Nanobody variants against an SH3 domain-containing protein

The target was an SH3 domain-containing protein from Pseudomonadota, possibly represented here by a single domain. Its site consisted mostly of loops, with some strand and helix, and mixed aromatic and aliphatic side chains with polar ones.

Target sequence: MKKTILLLALAMGAWSGAGHAQGAPSAGLKVTGHIAGYECMGLRDGFQEATWDQLPRVLAEPRANAPQVGIATISVIVKSPHVARNGYLEVMHLDGRPGWVDQRVLVPWVNRNAPGVRCVPAMMSNGRLGFDYIRPPR

Starting nanobody (VHH): EVQLVESGGGLVQPGRSLTLSCAASGFTIDDVYMGWYRQAPGKQRELVAAIQFGFTRYADSVKGRFTISRDNAKNSIYLQMNSLRPEDTALYYCAALIDDRDDVGTYWGQGTQVTVSS

Backbone model:
Amino acid sequence: MKKTILLLALAMGAWSGAGHAQGAPSAGLKVTGHIAGYECMGLRDGFQEATWDQLPRVLAEPRANAPQVGIATISVIVKSPHVARNGYLEVMHLDGRPGWVDQRVLVPWVNRNAPGVRCVPAMMSNGRLGFDYIRPPR
Amino acid sequence: EVQLVESGGGLVQPGRSLTLSCAASGFTIDDVYMGWYRQAPGKQRELVAAIQFGFTRYADSVKGRFTISRDNAKNSIYLQMNSLRPEDTALYYCAALIDDRDDVGTYWGQGTQVTVSS
Repeated sequence: MKKTILLLALAMGAWSGAGHAQGAPSAGLKVTGHIAGYECMGLRDGFQEATWDQLPRVLAEPRANAPQVGIATISVIVKSPHVARNGYLEVMHLDGRPGWVDQRVLVPWVNRNAPGVRCVPAMMSNGRLGFDYIRPPR
Repeated sequence: EVQLVESGGGLVQPGRSLTLSCAASGFTIDDVYMGWYRQAPGKQRELVAAIQFGFTRYADSVKGRFTISRDNAKNSIYLQMNSLRPEDTALYYCAALIDDRDDVGTYWGQGTQVTVSS
């Protein structure tokens, strides 16, 4: 049984900006849209002060000896509803490639310093994936 | 080639402030998980502060005294260190976690020494 996971087609047009802005200064990334079918998750306690070589791996396949294709940071884009295999959840890299993370290291996303803030997976103005951190209204 | 160059370390008296800078080249920092680590003699390297997008994180020992920031136009991150204490004495490293299709790994600068001494 196999399947081919289909992914977002990379549409990096030569004109991702509007008009003829000349080398627009880097004003920082902006959210250009939210991504349906995914949610943010965080890492469990125990990684808060980890060195970066101790962070969980993102694997190419849901098995322990699969090739590493990334590193899980403090905000992880997870497929929702969750897709679980062999104790791994399907995730998405910022470049749009799928991957797998040990589900035991993933917990619901929370900002301990601002508990009302939400995290939503997003498309960013550079054409890569990222996050929208939404503050509650005052 | 990925490079991280720290600057701003030095010898200061307790209670004073320093600003560390880390200039990145070979990649754009806009969506990269970056941060500051430190290592005191005889101790393990520890996270001081990290930043990615709009998320920041601090070690408990520096929360309220240190502030990490990012300037995408200068491709740099900074660490503002206020109310410095002798236990902040360490070699401070800038670090970047590159998670790219062709290059996955952690990159470190050479470090800048901060010494807080009476």

Residues were numbered sequentially along each chain, not by an antibody scheme. All structures and outcomes were computed predictions, untested by experiment. Each step modified the current lead, the best nanobody up to that point.

1. Tyrosine 33 in CDR1, which lay against target Trp52, Thr73 and Ile74, was changed to leucine. The variant ranked higher and became the current lead. Leu33 kept the same partners, while a shift in pose moved binder Asp60 and Asp100 away from acidic target residues. The smaller side chain probably fitted this largely nonpolar patch more easily.

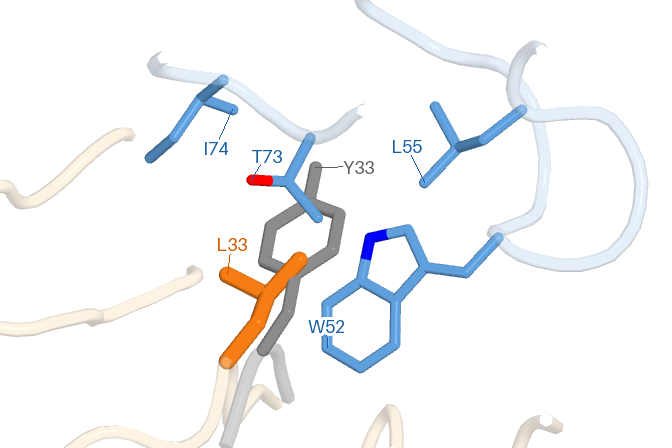
Tyrosine 33 to leucine, with the old side chain gray, the new one orange, and target Trp52, Thr73 and Ile74 blue. Dashes in these pictures mark polar contacts in a single prediction; the text counts only contacts that most of the models share.

2. Aspartate 103 in CDR3, which had no lasting contact with the target, became proline. The ranking was essentially unchanged, and the current lead stayed. Pro103 found no partner either, and hydrogen bonds lost elsewhere, to target Asn113 and Ile71, had no evident cost.

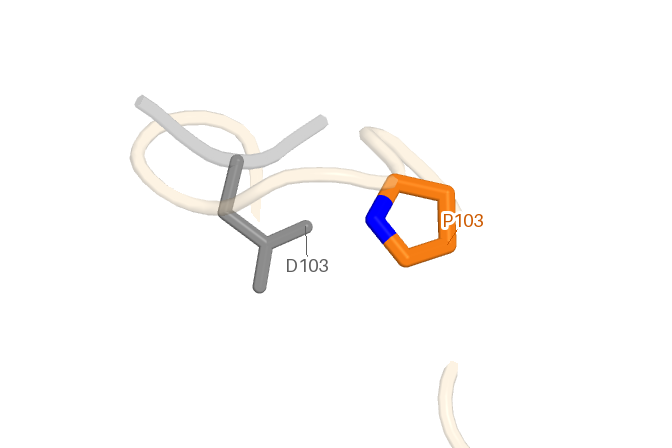
Aspartate 103 to proline, with no target residue near enough to draw.

3. Aspartate 31 in CDR1 became leucine, and phenylalanine 55 in CDR2 became tyrosine. Asp31 had formed a salt bridge with target Arg128, while Phe55 had touched target Ile74, Trp109, Asn111 and Tyr133. The pair ranked far lower and was dropped. In a shifted pose, Leu31 met target Leu29 and Met124, and Tyr55 kept only Ile74 and Asn111. Losing the salt bridge or the aromatic packing could have been responsible.

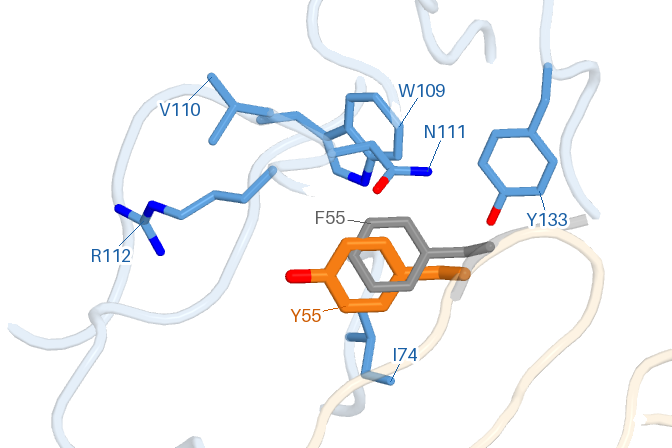
Phenylalanine 55 to tyrosine, beside target Ile74, Trp109, Asn111 and Tyr133.

4. In CDR1, aspartate 30, which touched target Leu29, became methionine, and leucine 33, against target Trp52, Thr73 and Ile74, became tryptophan. These substitutions were expected to reduce affinity sharply and were not kept. No reliable binding pose emerged. The bulky indole may have crowded its patch, though its effect was not isolated.

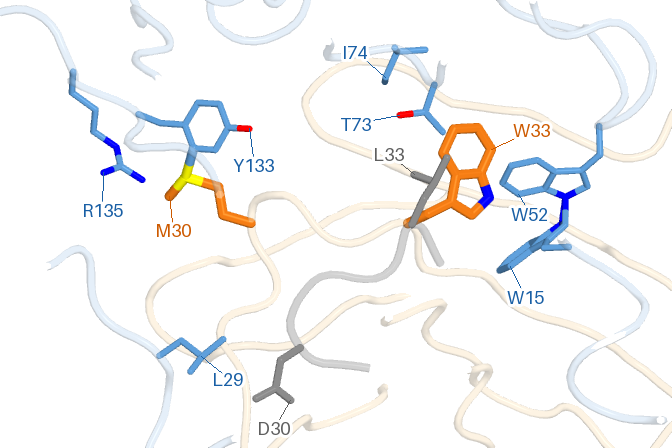
Aspartate 30 to methionine and leucine 33 to tryptophan, with target Leu29, Trp52 and Ile74.

5. Leucine 97 in CDR3, resting on target Trp52 and Ile71, was changed to isoleucine. This design ranked far lower and was set aside. It could not be placed on the target with confidence. Since both isomers are hydrophobic, shape was the likely cause: isoleucine branches closer to the backbone.

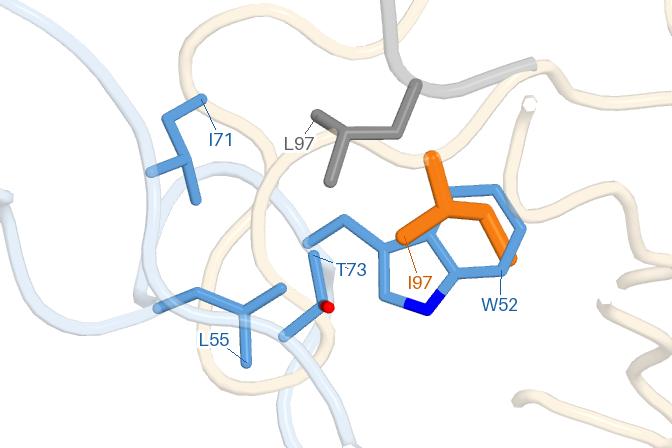
Leucine 97 to isoleucine, near target Trp52 and Ile71.

6. Phenylalanine 53 in CDR2 became tyrosine, and leucine 97 became methionine. Phe53 had covered target Leu29, Leu94, Met124, Gly130 and Phe131, and Leu97 had touched target Trp52 and Ile71. The result ranked lower, leaving the current lead in place. The pose shifted, with Met97 keeping its partners and Tyr53 reaching only target Phe131 and Tyr133. A hydroxyl may have suited that hydrophobic patch poorly, although methionine could also have contributed.

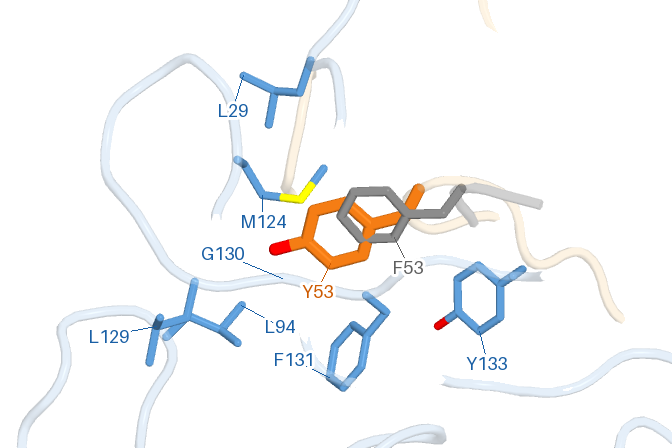
Phenylalanine 53 to tyrosine, among target Leu29, Leu94, Met124 and Phe131.

7. In CDR2, phenylalanine 55 became aspartate and threonine 56 became proline. Phe55 had contacted target Ile74, Trp109, Asn111 and Tyr133, and the Thr56 backbone had hydrogen-bonded to target Asn113. The pair was expected to enhance affinity greatly and joined Leu33 in the current lead. Asp55 stayed against Tyr133, and both it and the Pro56 backbone hydrogen-bonded to Asn111. Binder Leu47 and Ala50 also reached target Phe47, and binder Arg57 met Ile74. A polar partner for Asn111 and a stiffer loop may both have helped.

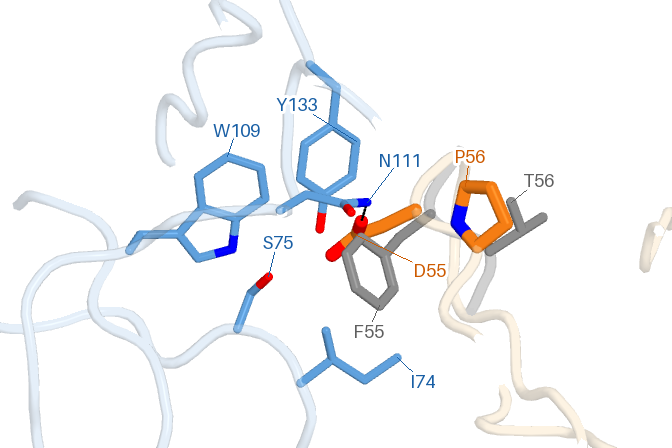
Phenylalanine 55 to aspartate and threonine 56 to proline, with target Trp109, Asn111 and Tyr133.

8. Leucine 33 and leucine 97 were each changed to valine. Both had touched target Trp52, the former also Thr73 and Ile74, the latter Ile71. The variant ranked far lower and was discarded. Its pose was uncertain, and the shorter, beta-branched side chains perhaps left gaps around Trp52.

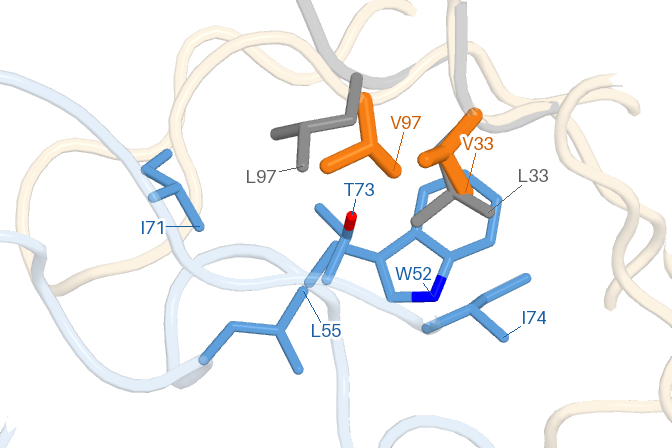
Leucines 33 and 97 to valine, around target Trp52, Ile71 and Ile74.

9. Leucine 33 became serine and leucine 97 became valine, altering the same contacts around target Trp52. A large reduction in affinity was expected, so neither was retained. No dependable pose was found. A small polar serine would plausibly cover this surface poorly, but Val97 alone might have explained the loss.

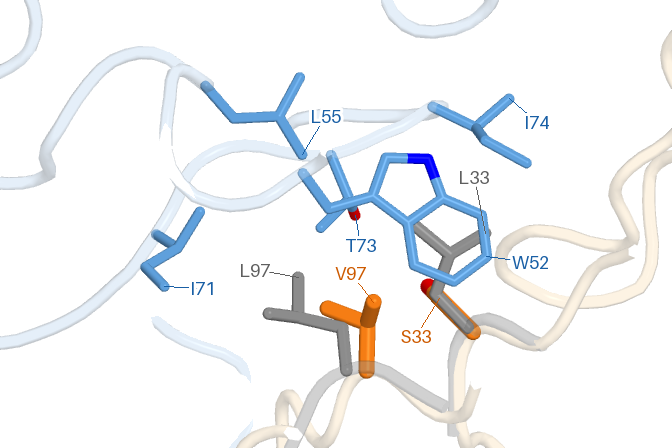
Leucine 33 to serine and leucine 97 to valine, with target Trp52, Ile71 and Thr73.

10. Aspartate 31 became phenylalanine, and proline 56 became tyrosine. Asp31 had made polar contacts with target Asn126 and Arg128, and the Pro56 backbone with target Asn111. This combination ranked far lower and was dropped. The pose moved, placing Phe31 on target Leu29 and Met124 and Tyr56 on target Asn113, while binder Phe53 lost some packing. As in step 3, nonpolar contacts apparently failed to make up for the salt bridge, though again a second substitution clouded the cause.

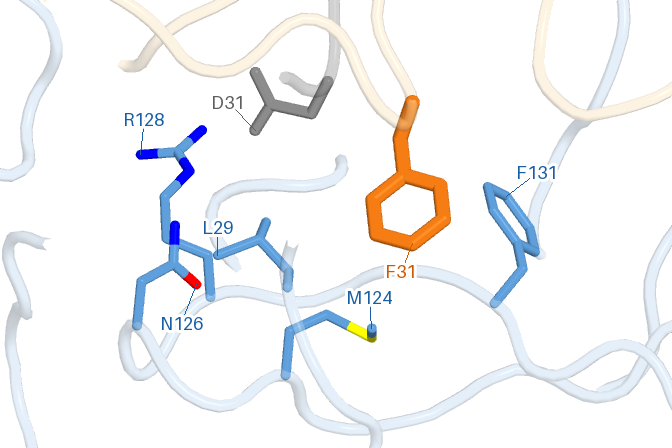
Aspartate 31 to phenylalanine, near target Leu29, Met124, Asn126 and Arg128.

11. Leucine 33, against target Trp52, Thr73 and Ile74, was returned to tyrosine. The reversal ranked far lower, so leucine stayed. Tyr33 added target Leu55 to those partners, but packing on target Phe47 and the bond from binder Pro56 to target Asn111 disappeared. The larger ring seemed to gain local contact at the expense of the wider fit.

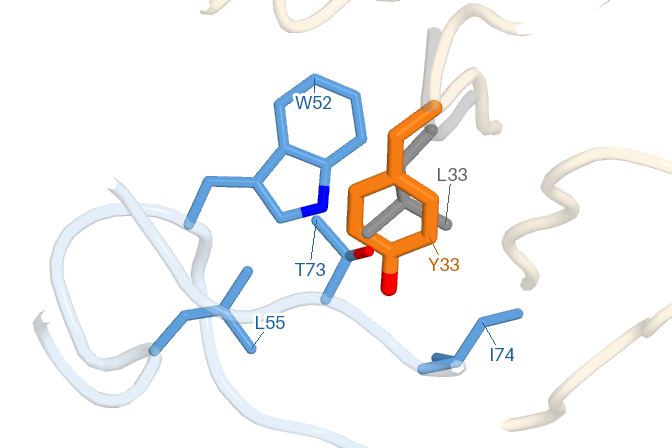
Leucine 33 to tyrosine, beside target Trp52, Leu55, Thr73 and Ile74.

12. In CDR3, leucine 97, on target Trp52 and Ile71, became lysine, and arginine 101, beside the like-charged target Arg97, became tryptophan. Together they were expected to reduce affinity markedly and were not adopted. The complex could not be modelled confidently. A charged lysine in a hydrophobic contact was a plausible cause, although Trp101 was never tried alone.

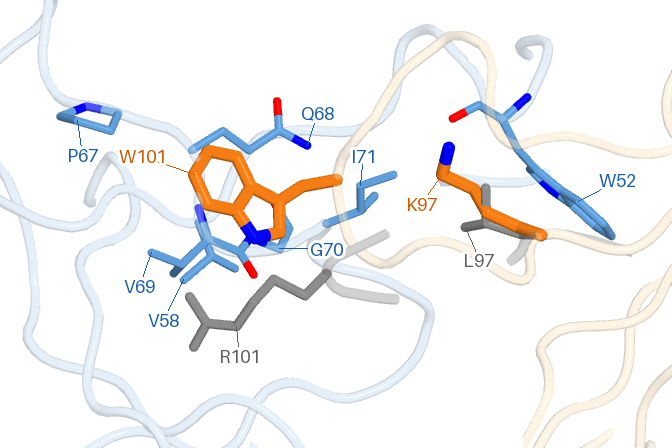
Leucine 97 to lysine and arginine 101 to tryptophan, with target Trp52, Val69 and Ile71.

13. Leucine 33, on target Trp52, Thr73 and Ile74, became isoleucine, and arginine 57 in CDR2 became tryptophan. Arg57 had lain along target Phe47, Ile74 and Asn111 and hydrogen-bonded to the target's Val110 backbone. The design ranked far lower and was abandoned. Without a trustworthy pose, neither altered branching nor the loss of arginine could be singled out.

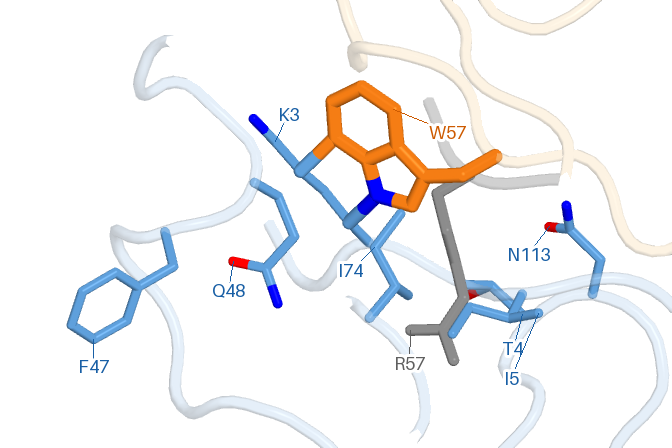
Arginine 57 to tryptophan, with target Phe47, Gln48, Ile74 and Asn113.

14. Aspartate 55, which hydrogen-bonded to target Asn111 and touched target Tyr133, became leucine. This substitution ranked lower, and aspartate was retained. Leu55 lay against target Trp109 and Tyr133, but neither it nor binder Pro56 bonded to Asn111, and binder Leu47 and Ala50 left target Phe47. This suggested that aspartate's polar contact helped seat the loop.

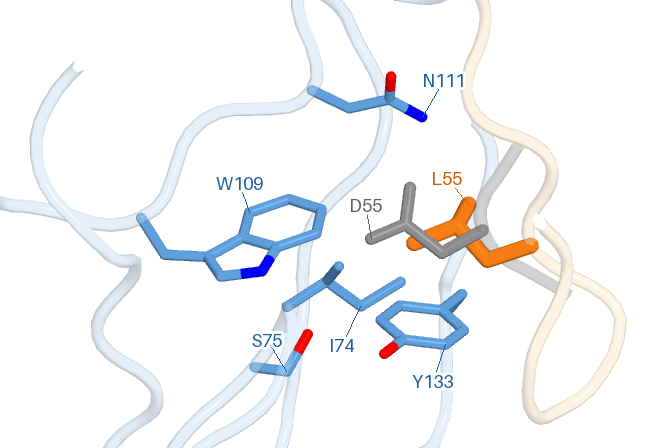
Aspartate 55 to leucine, near target Trp109, Asn111 and Tyr133.

15. Arginine 101, which rested against target Arg97 despite their shared charge, became alanine. Predicted affinity held about level, and the current lead was unchanged. Ala101 made no persistent contact, and binder Asp60 lost its salt bridge to target Arg112. Relief from repulsion may have offset the lost interactions.

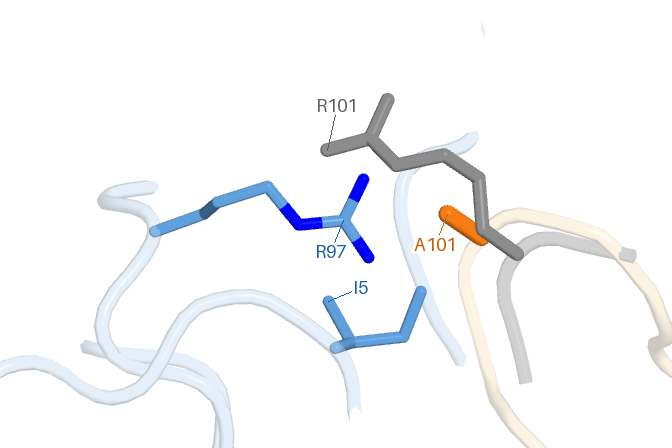
Arginine 101 to alanine, with target Ile5 and Arg97.

16. Aspartate 55, the partner of target Asn111 and Tyr133, became tryptophan. The variant ranked far lower and was not kept. Trp55 touched target Ile74, Asn111, Val117 and Tyr133 without the hydrogen bond. The pose shifted, separating binder Leu33 from Ile74 and binder Leu47 and Ala50 from target Phe47. Bulk probably compounded the loss of the polar contact.

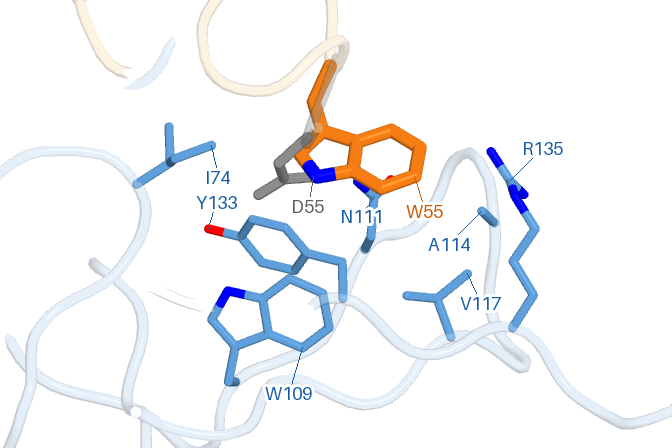
Aspartate 55 to tryptophan, among target Ile74, Asn111, Val117 and Tyr133.

The best design came from step 7 and ranked far higher than the start, with a confidently predicted interface. It carried tyrosine 33 to leucine, phenylalanine 55 to aspartate and threonine 56 to proline.

Final sequence: EVQLVESGGGLVQPGRSLTLSCAASGFTIDDVLMGWYRQAPGKQRELVAAIQFGDPRYADSVKGRFTISRDNAKNSIYLQMNSLRPEDTALYYCAALIDDRDDVGTYWGQGTQVTVSS

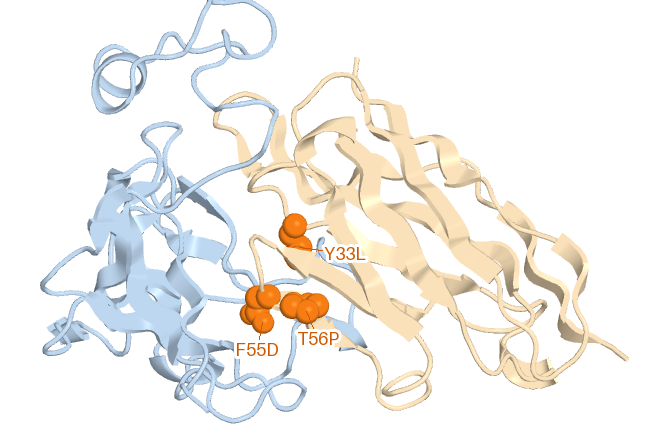
The final complex, with the target pale blue, the binder pale orange and side chains that differ from the start as orange spheres.

The predictions favored leucines at binder positions 33 and 97 against target Trp52, and a small polar aspartate at 55, accompanied by Pro56, facing target Asn111. They also supported keeping binder Phe53 on the hydrophobic patch around target Met124, Asp31 paired with target Arg128, and Arg57 along target Phe47, although these were only changed alongside other positions. Binder positions 101 and 103 tolerated the substitutions tried. The clearest things to avoid were tyrosine at 33, isoleucine at 97 and large hydrophobic side chains at 55, even where a bigger residue touched more of the target.